The target is an iron-dependent repressor from Halobacteria.

Target sequence: MTGASHYLLVLYLAEQRGSPPISPGHVADAVDRSPAATTEMLQRLEADGYLTYEPYDGATLTAEGRATAEELSETYDTLSRFFQDVFGLEEYESEAMELAGTVSPTVVDRLASTLLADTDDPSEDTEQSLSSAQSDSR

Starting nanobody, numbered sequentially: QVQLQESGGGLVQPGGSLRLSCAASGFIFSMNSFRWYRQAPGEEREFVAFISSSGSSPNYADSVKGRFTISRDNGKNTLYLQMNSLKPEDTAVYFCVAADKNLDRSWGQGTQVTVSS

A model of the two together, with the target as the first chain:
Amino acid sequence: MTGASHYLLVLYLAEQRGSPPISPGHVADAVDRSPAATTEMLQRLEADGYLTYEPYDGATLTAEGRATAEELSETYDTLSRFFQDVFGLEEYESEAMELAGTVSPTVVDRLASTLLADTDDPSEDTEQSLSSAQSDSR
Amino acid sequence: QVQLQESGGGLVQPGGSLRLSCAASGFIFSMNSFRWYRQAPGEEREFVAFISSSGSSPNYADSVKGRFTISRDNGKNTLYLQMNSLKPEDTAVYFCVAADKNLDRSWGQGTQVTVSS
């Protein structure tokens, strides 16, 4: 069920930009689903403990939901960089979002460490890389 | 098929420590995120701790933050929960929970932790 992960990721990204609760309308628009389908999924995710849902106010991630979504977000970021940096695609957000919930996190981590790490030799780039690499290596 | 076996529960005095283990088989351990849940008598199951598949992103319920540490050993297919500074309100059955990429959950049978006053 790839849709459940997509909802968590959408909620996580929305919480980064604004305050929960995140309105069901915002969620429906972001996942491109009907209001009825969105409400049904939010209620299922609430029952599983990933979020709390108030029908008129919206959804708030729980600690478990937020932690789960954080891992999905790292996957999404890696896939987005892969599409942009390796394939040169400009409209990658839709594909990255769809794949983030289905691709193995272990595989994506290896993509990040192997294909997207553009440091040829850390010793060669030590002084210049330290200021930028400290933020990039995490 | 999927099997999660908790161990390490028992009786402990307030302020004491316990380390729970969860041995996993029947699936690829490194591809799953893991959680600990607990359930006190008469209560609903409560989230305790989460660890990502990569092992680098632990998260905790506020009630245990600073006292409990979740960890994983992918080489041994084992999840751990180190519980320090235990309190009577930590008394519960503790469950190991795996979630795959579809957020489908598999639950262990649980191990009893009792913190006697």

All structures and binding effects here are computed, not measured.

The binder's S54 grazes target E71 and D109, while its R105 contacts target D48, Y50 and E64. Is S54E with R105K expected to enhance or reduce affinity?

Prediction: Greatly enhancing, making this the best design so far. K105 keeps the D48 backbone hydrogen bond and E64 salt bridge, while target Y50 now hydrogen-bonds to the binder's L103 backbone instead of residue 105. E54 sits near the like-charged D109, so lysine seems the likelier contributor, though neither substitution is isolated.

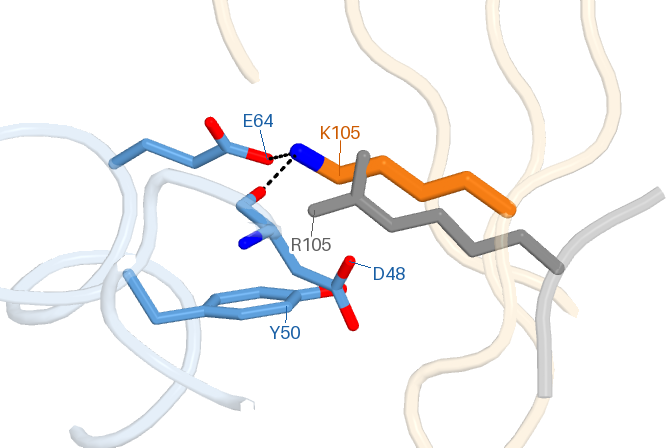
R105K beside target D48, Y50 and E64, with the old side chain gray, the new orange and target residues blue. Only one of the repeated predictions is pictured each time, with dashes for its possible hydrogen bonds; the text goes by what most predictions agree on, which may be fewer bonds.

R35, in CDR1, salt-bridges target E64 and hydrogen-bonds to target T68. Were the binder to carry R35N, how would it fare?

Prediction: Likely far worse than the best design so far. N35 keeps only a hydrogen bond to E64, probably because it lacks arginine's charge and reach.

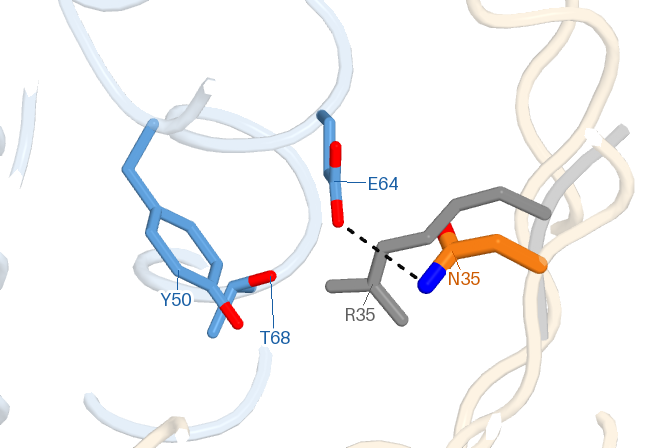
R35N with target Y50, E64 and T68.

Binder S52 and S53 contact target E71, L103 nestles against target A4, L8 and Y50, and D104 salt-bridges target R44. Could S52G, S53M, L103F and D104P tighten the hold?

Prediction: No, a much looser hold. M53 touches target P105, but the grip on E71 thins, and F103 and P104 make no lasting contact. Neighboring backbone hydrogen bonds vanish too, suggesting that CDR3 is dislodged.

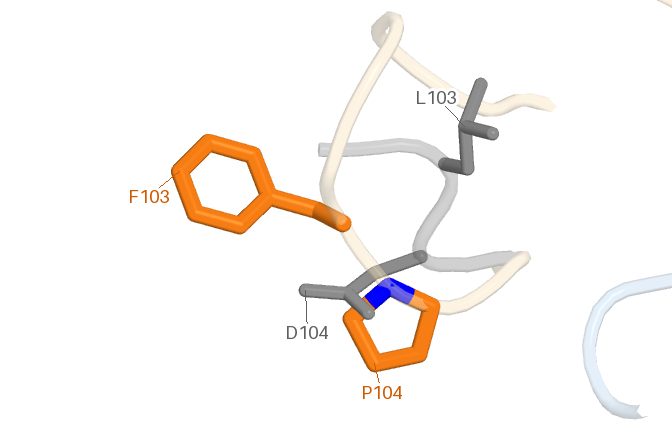
L103F and D104P, with the old binder overlaid on the new pose.

Is R35K, replacing the binder arginine that links target E64 and T68, expected to enhance or reduce affinity?

Prediction: Sharply reducing. No reliable bound arrangement emerges. Positive charge alone appears insufficient here, perhaps because linking both partners takes arginine's broad guanidinium group.

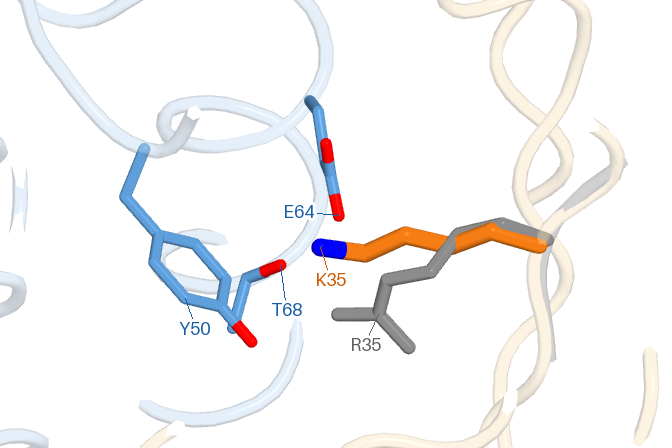
R35K overlaid on the earlier pose, with target Y50, E64 and T68.

Binder F50 rests on target A67 and T68, S53 bonds to target E71, S57 brushes target E74, and K105 contacts target D48, Y50 and E64. How would a mutant with F50Y, S53H, S57K and K105R fare?

Prediction: Likely worse. The new tyrosine hydrogen-bonds to E71 and K57 salt-bridges target E70 and E74. However, target Y50 again bonds to binder R105 instead of the L103 backbone, which may outweigh those gains.

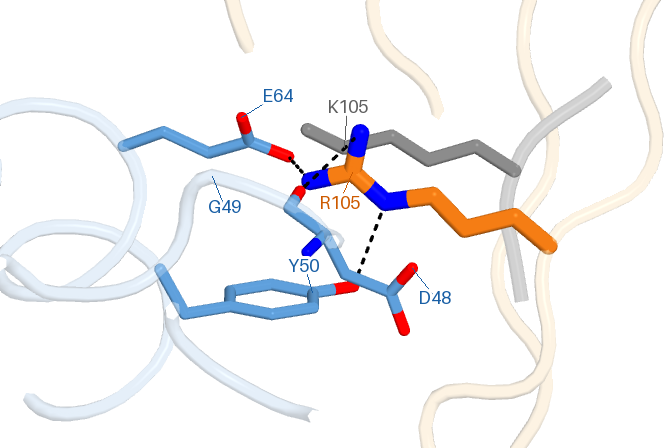
K105R with target D48, G49, Y50 and E64.

M31, in CDR1, has no stable target contact. Could M31D give a tighter hold?

Prediction: Yes, tighter, and it is carried forward. D31 hydrogen-bonds to target S104 and T106 and leans on P105. Its carboxylate probably suits these hydroxyl-bearing residues at the start of a helix.

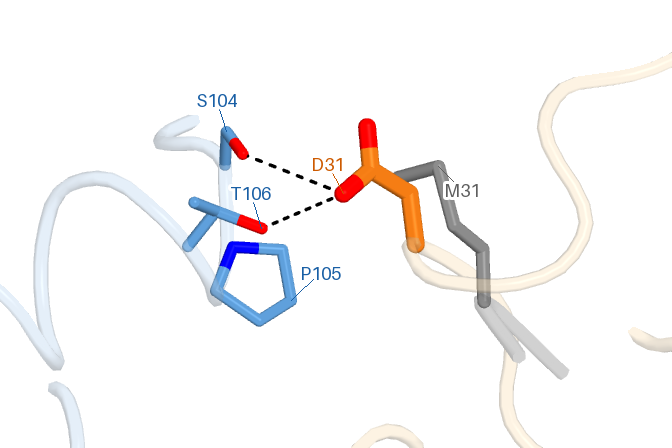
M31D with target S104, P105 and T106.

Binder F50 covers target A67 and T68, while D104 pairs with target R44 near the acidic D48. Is F50Y with D104N expected to raise or lower affinity?

Prediction: Neither, so both are left behind. The tyrosine adds a hydrogen bond to target E71, while N104 trades the salt bridge for a hydrogen bond and removes the like-charge pairing. These effects may cancel, or each may be small.

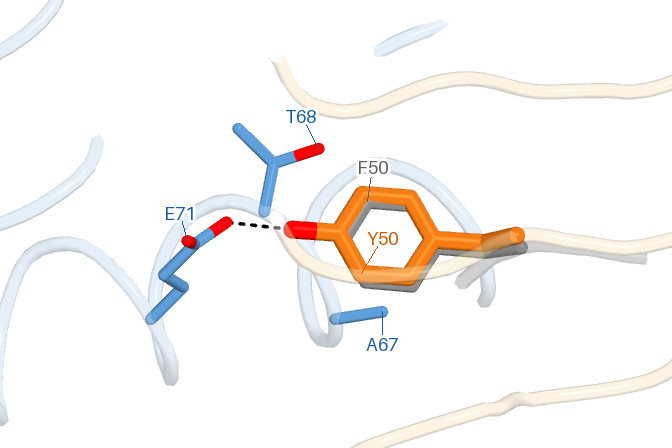
F50Y with target A67, T68 and E71.

Binder F50 lies against target A67 and T68, and K105 engages target D48, Y50 and E64. How would the binder fare with F50L and K105L?

Prediction: Likely far worse. The mutant cannot be placed on the target with confidence. Losing the aromatic surface, the charge facing E64, or both could be responsible.

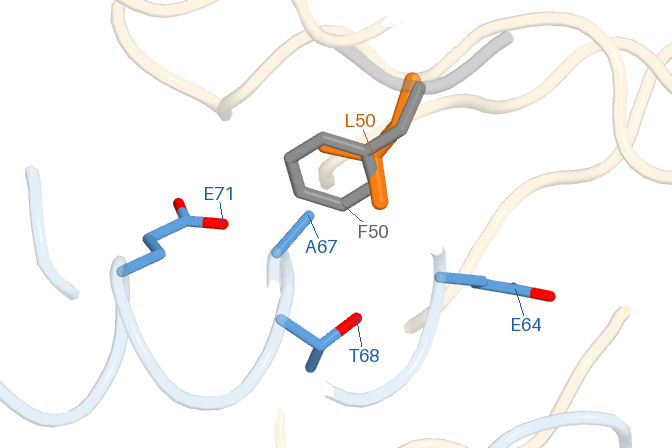
F50L with target E64, A67, T68 and E71.

Binder S52 and S53 meet target E71, S57 skims target E74, and L103 sits against target A4, L8 and Y50. Could S52N, S53N, S57G and L103Y tighten the hold?

Prediction: No, much looser. N52 hydrogen-bonds to E71, but N53 and G57 disengage. Y103 additionally reaches target T68, yet binder K101 loses target S5 and T102, so the larger ring may shift CDR3.

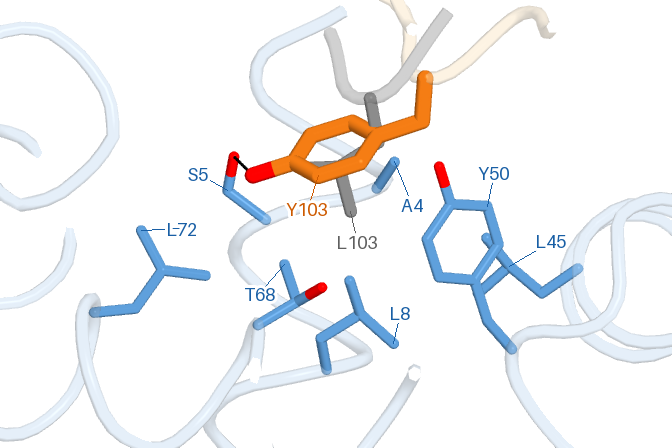
L103Y among target A4, L8, Y50 and T68.

Binder I28 and S56 make no persistent target contact. Is I28T with S56R expected to enhance or reduce affinity?

Prediction: Neither, and the mutant is set aside. T28 stays off the target, and R56 only grazes target E74 and D109, apparently too lightly to matter.

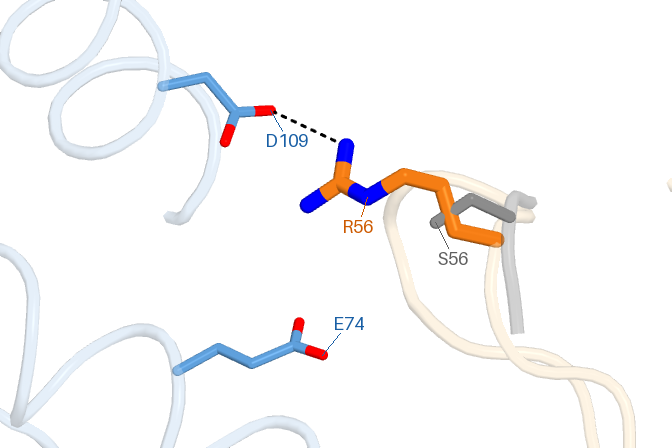
S56R with target E74 and D109.

Binder K101 touches target T102 and hydrogen-bonds to that residue's backbone, while its own backbone bonds to target S5. How would K101L fare?

Prediction: Likely on par, so the best design so far stands. Leucine loses the T102 hydrogen bond but keeps the packing and the S5 bond, suggesting that the charge is dispensable.

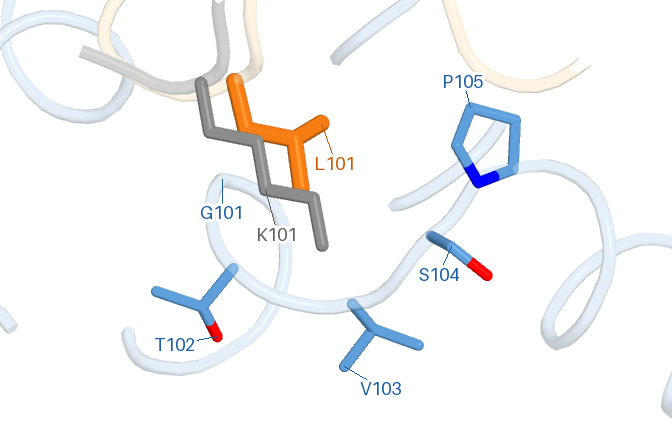
K101L beside target G101 through P105.

Binder D31 hydrogen-bonds to target S104 and T106, and L103 contacts target A4, L8 and Y50. Could D31G with L103I tighten the hold?

Prediction: No, looser. I103 keeps leucine's contacts, but G31 scarcely reaches the target. Although binder S30 picks up T106, CDR3 loses backbone bonds to target S5 and R44. Either the missing carboxylate or isoleucine's different branching could be the cause.

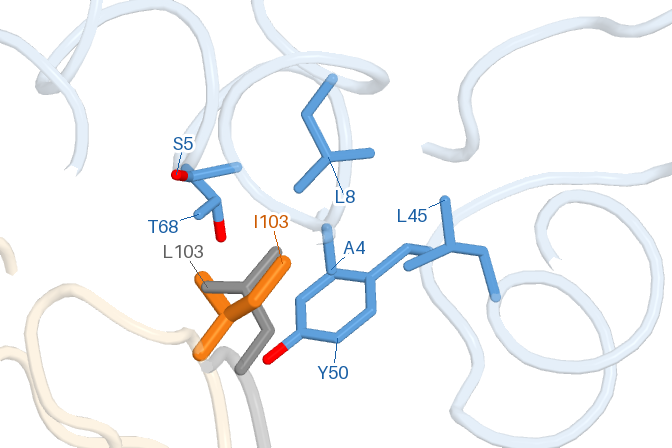
L103I among target A4, S5, L8 and Y50.

Binder I28, S56 and P58 lack steady partners, while K101 contacts target S5 and T102. Are I28T, S56R, P58A and K101L together expected to enhance or reduce affinity?

Prediction: Enhancing, and all are carried forward. R56 now salt-bridges target D109, and L101 extends its packing to target P105. The substitutions other than P58A made little difference earlier, so removing proline may let CDR2 settle differently, or small gains may add up.

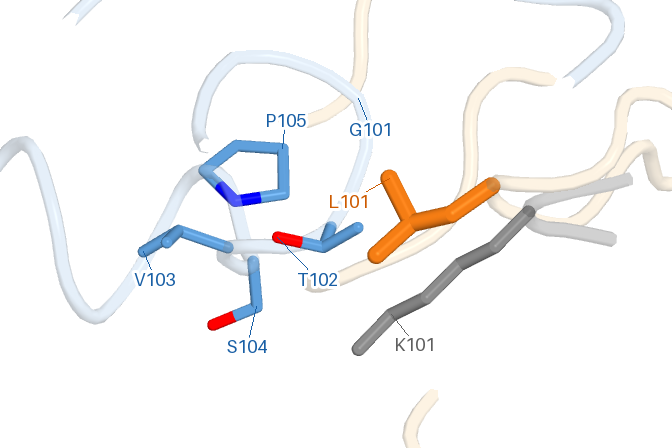
K101L with the target stretch from G101 to P105.

Binder T28 has no partner, D31 contacts target S104 and T106, E54 touches target D109, and K105 meets target D48, Y50 and E64. How would the reversions T28I, D31M, E54S and K105R fare?

Prediction: Likely far worse. M31 still touches S104 but loses the T106 hydrogen bond, and binder S53 slips off target P105. R105 keeps lysine's partners. Earlier mutants point toward positions 31 and 105, though the contacts only partly explain so large a drop.

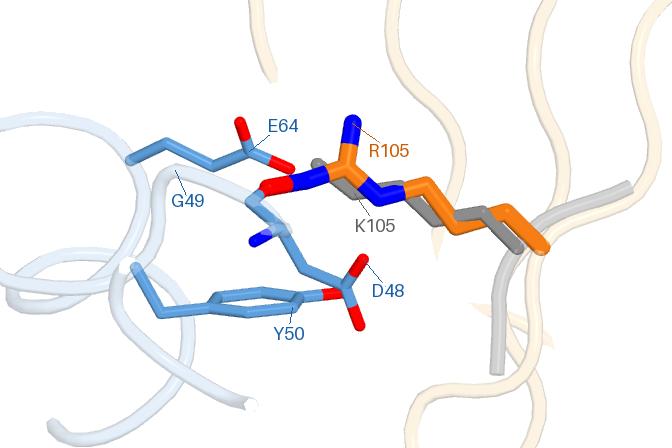
K105R beside target D48, G49, Y50 and E64.

Binder E54 lies against the like-charged target D109. Could E54S alone give a tighter hold?

Prediction: No, the hold stays similar, and E54 remains. Serine merely brushes target E71 and D109, so relief from repulsion may offset lost packing. This supports R105K as the source of the first mutant's gain.

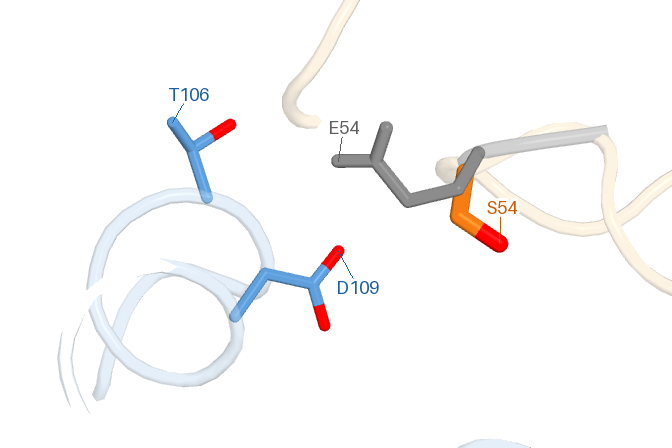
E54S with target T106 and D109.

N32, in CDR1, has no regular target contact. Is N32Y expected to enhance or reduce affinity?

Prediction: Neither, and N32 stays. Tyrosine also finds no partner, presumably because this position lies outside the contact surface.

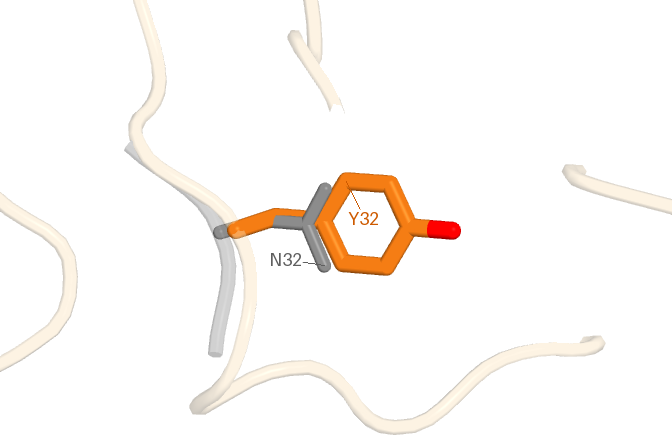
Close-up of N32Y in the binder.

The best design overall carries I28T, M31D, S54E, S56R, P58A, K101L and R105K. Its interface is modelled confidently, and it is predicted to bind far better than the starting nanobody.

Final sequence: QVQLQESGGGLVQPGGSLRLSCAASGFTFSDNSFRWYRQAPGEEREFVAFISSEGRSANYADSVKGRFTISRDNGKNTLYLQMNSLKPEDTAVYFCVAADLNLDKSWGQGTQVTVSS

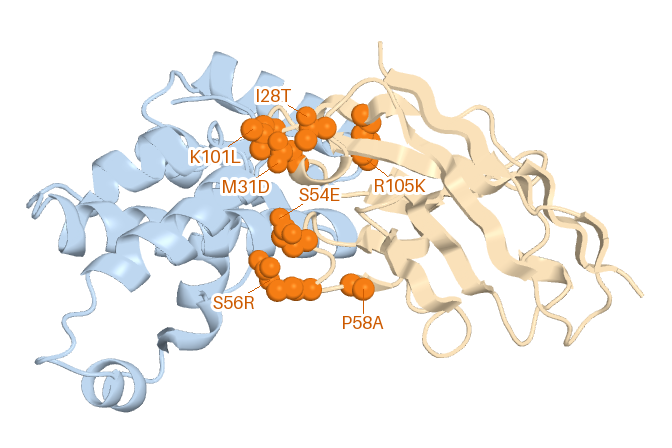
The final complex, with the target pale blue, the binder pale orange and substituted side chains as orange spheres.

The predictions favor a binder that surrounds target E64 with R35, Y37, F47 and K105. The basic residues are not interchangeable: position 35 needs arginine, while 105 appears to prefer lysine. The favored design also places an aromatic ring at 50 over target A67 and T68, serines at 52 and 53 beside target E71, and leucine at 103 against target A4, L8 and Y50. Aspartate at 31 suits target S104 and T106. Arginine at 56 pairs with target D109, though a gain appears only in the combination containing A58 and L101.

Binder positions 32, 54 and 101 tolerate the alternatives tried. The predictions argue against replacing R35 and, on evidence from combined substitutions, against bulky rings at 103, proline at 104, or leucines at both 50 and 105. Extra contacts seem a poor trade when CDR3 loses its backbone hydrogen bonds to the target.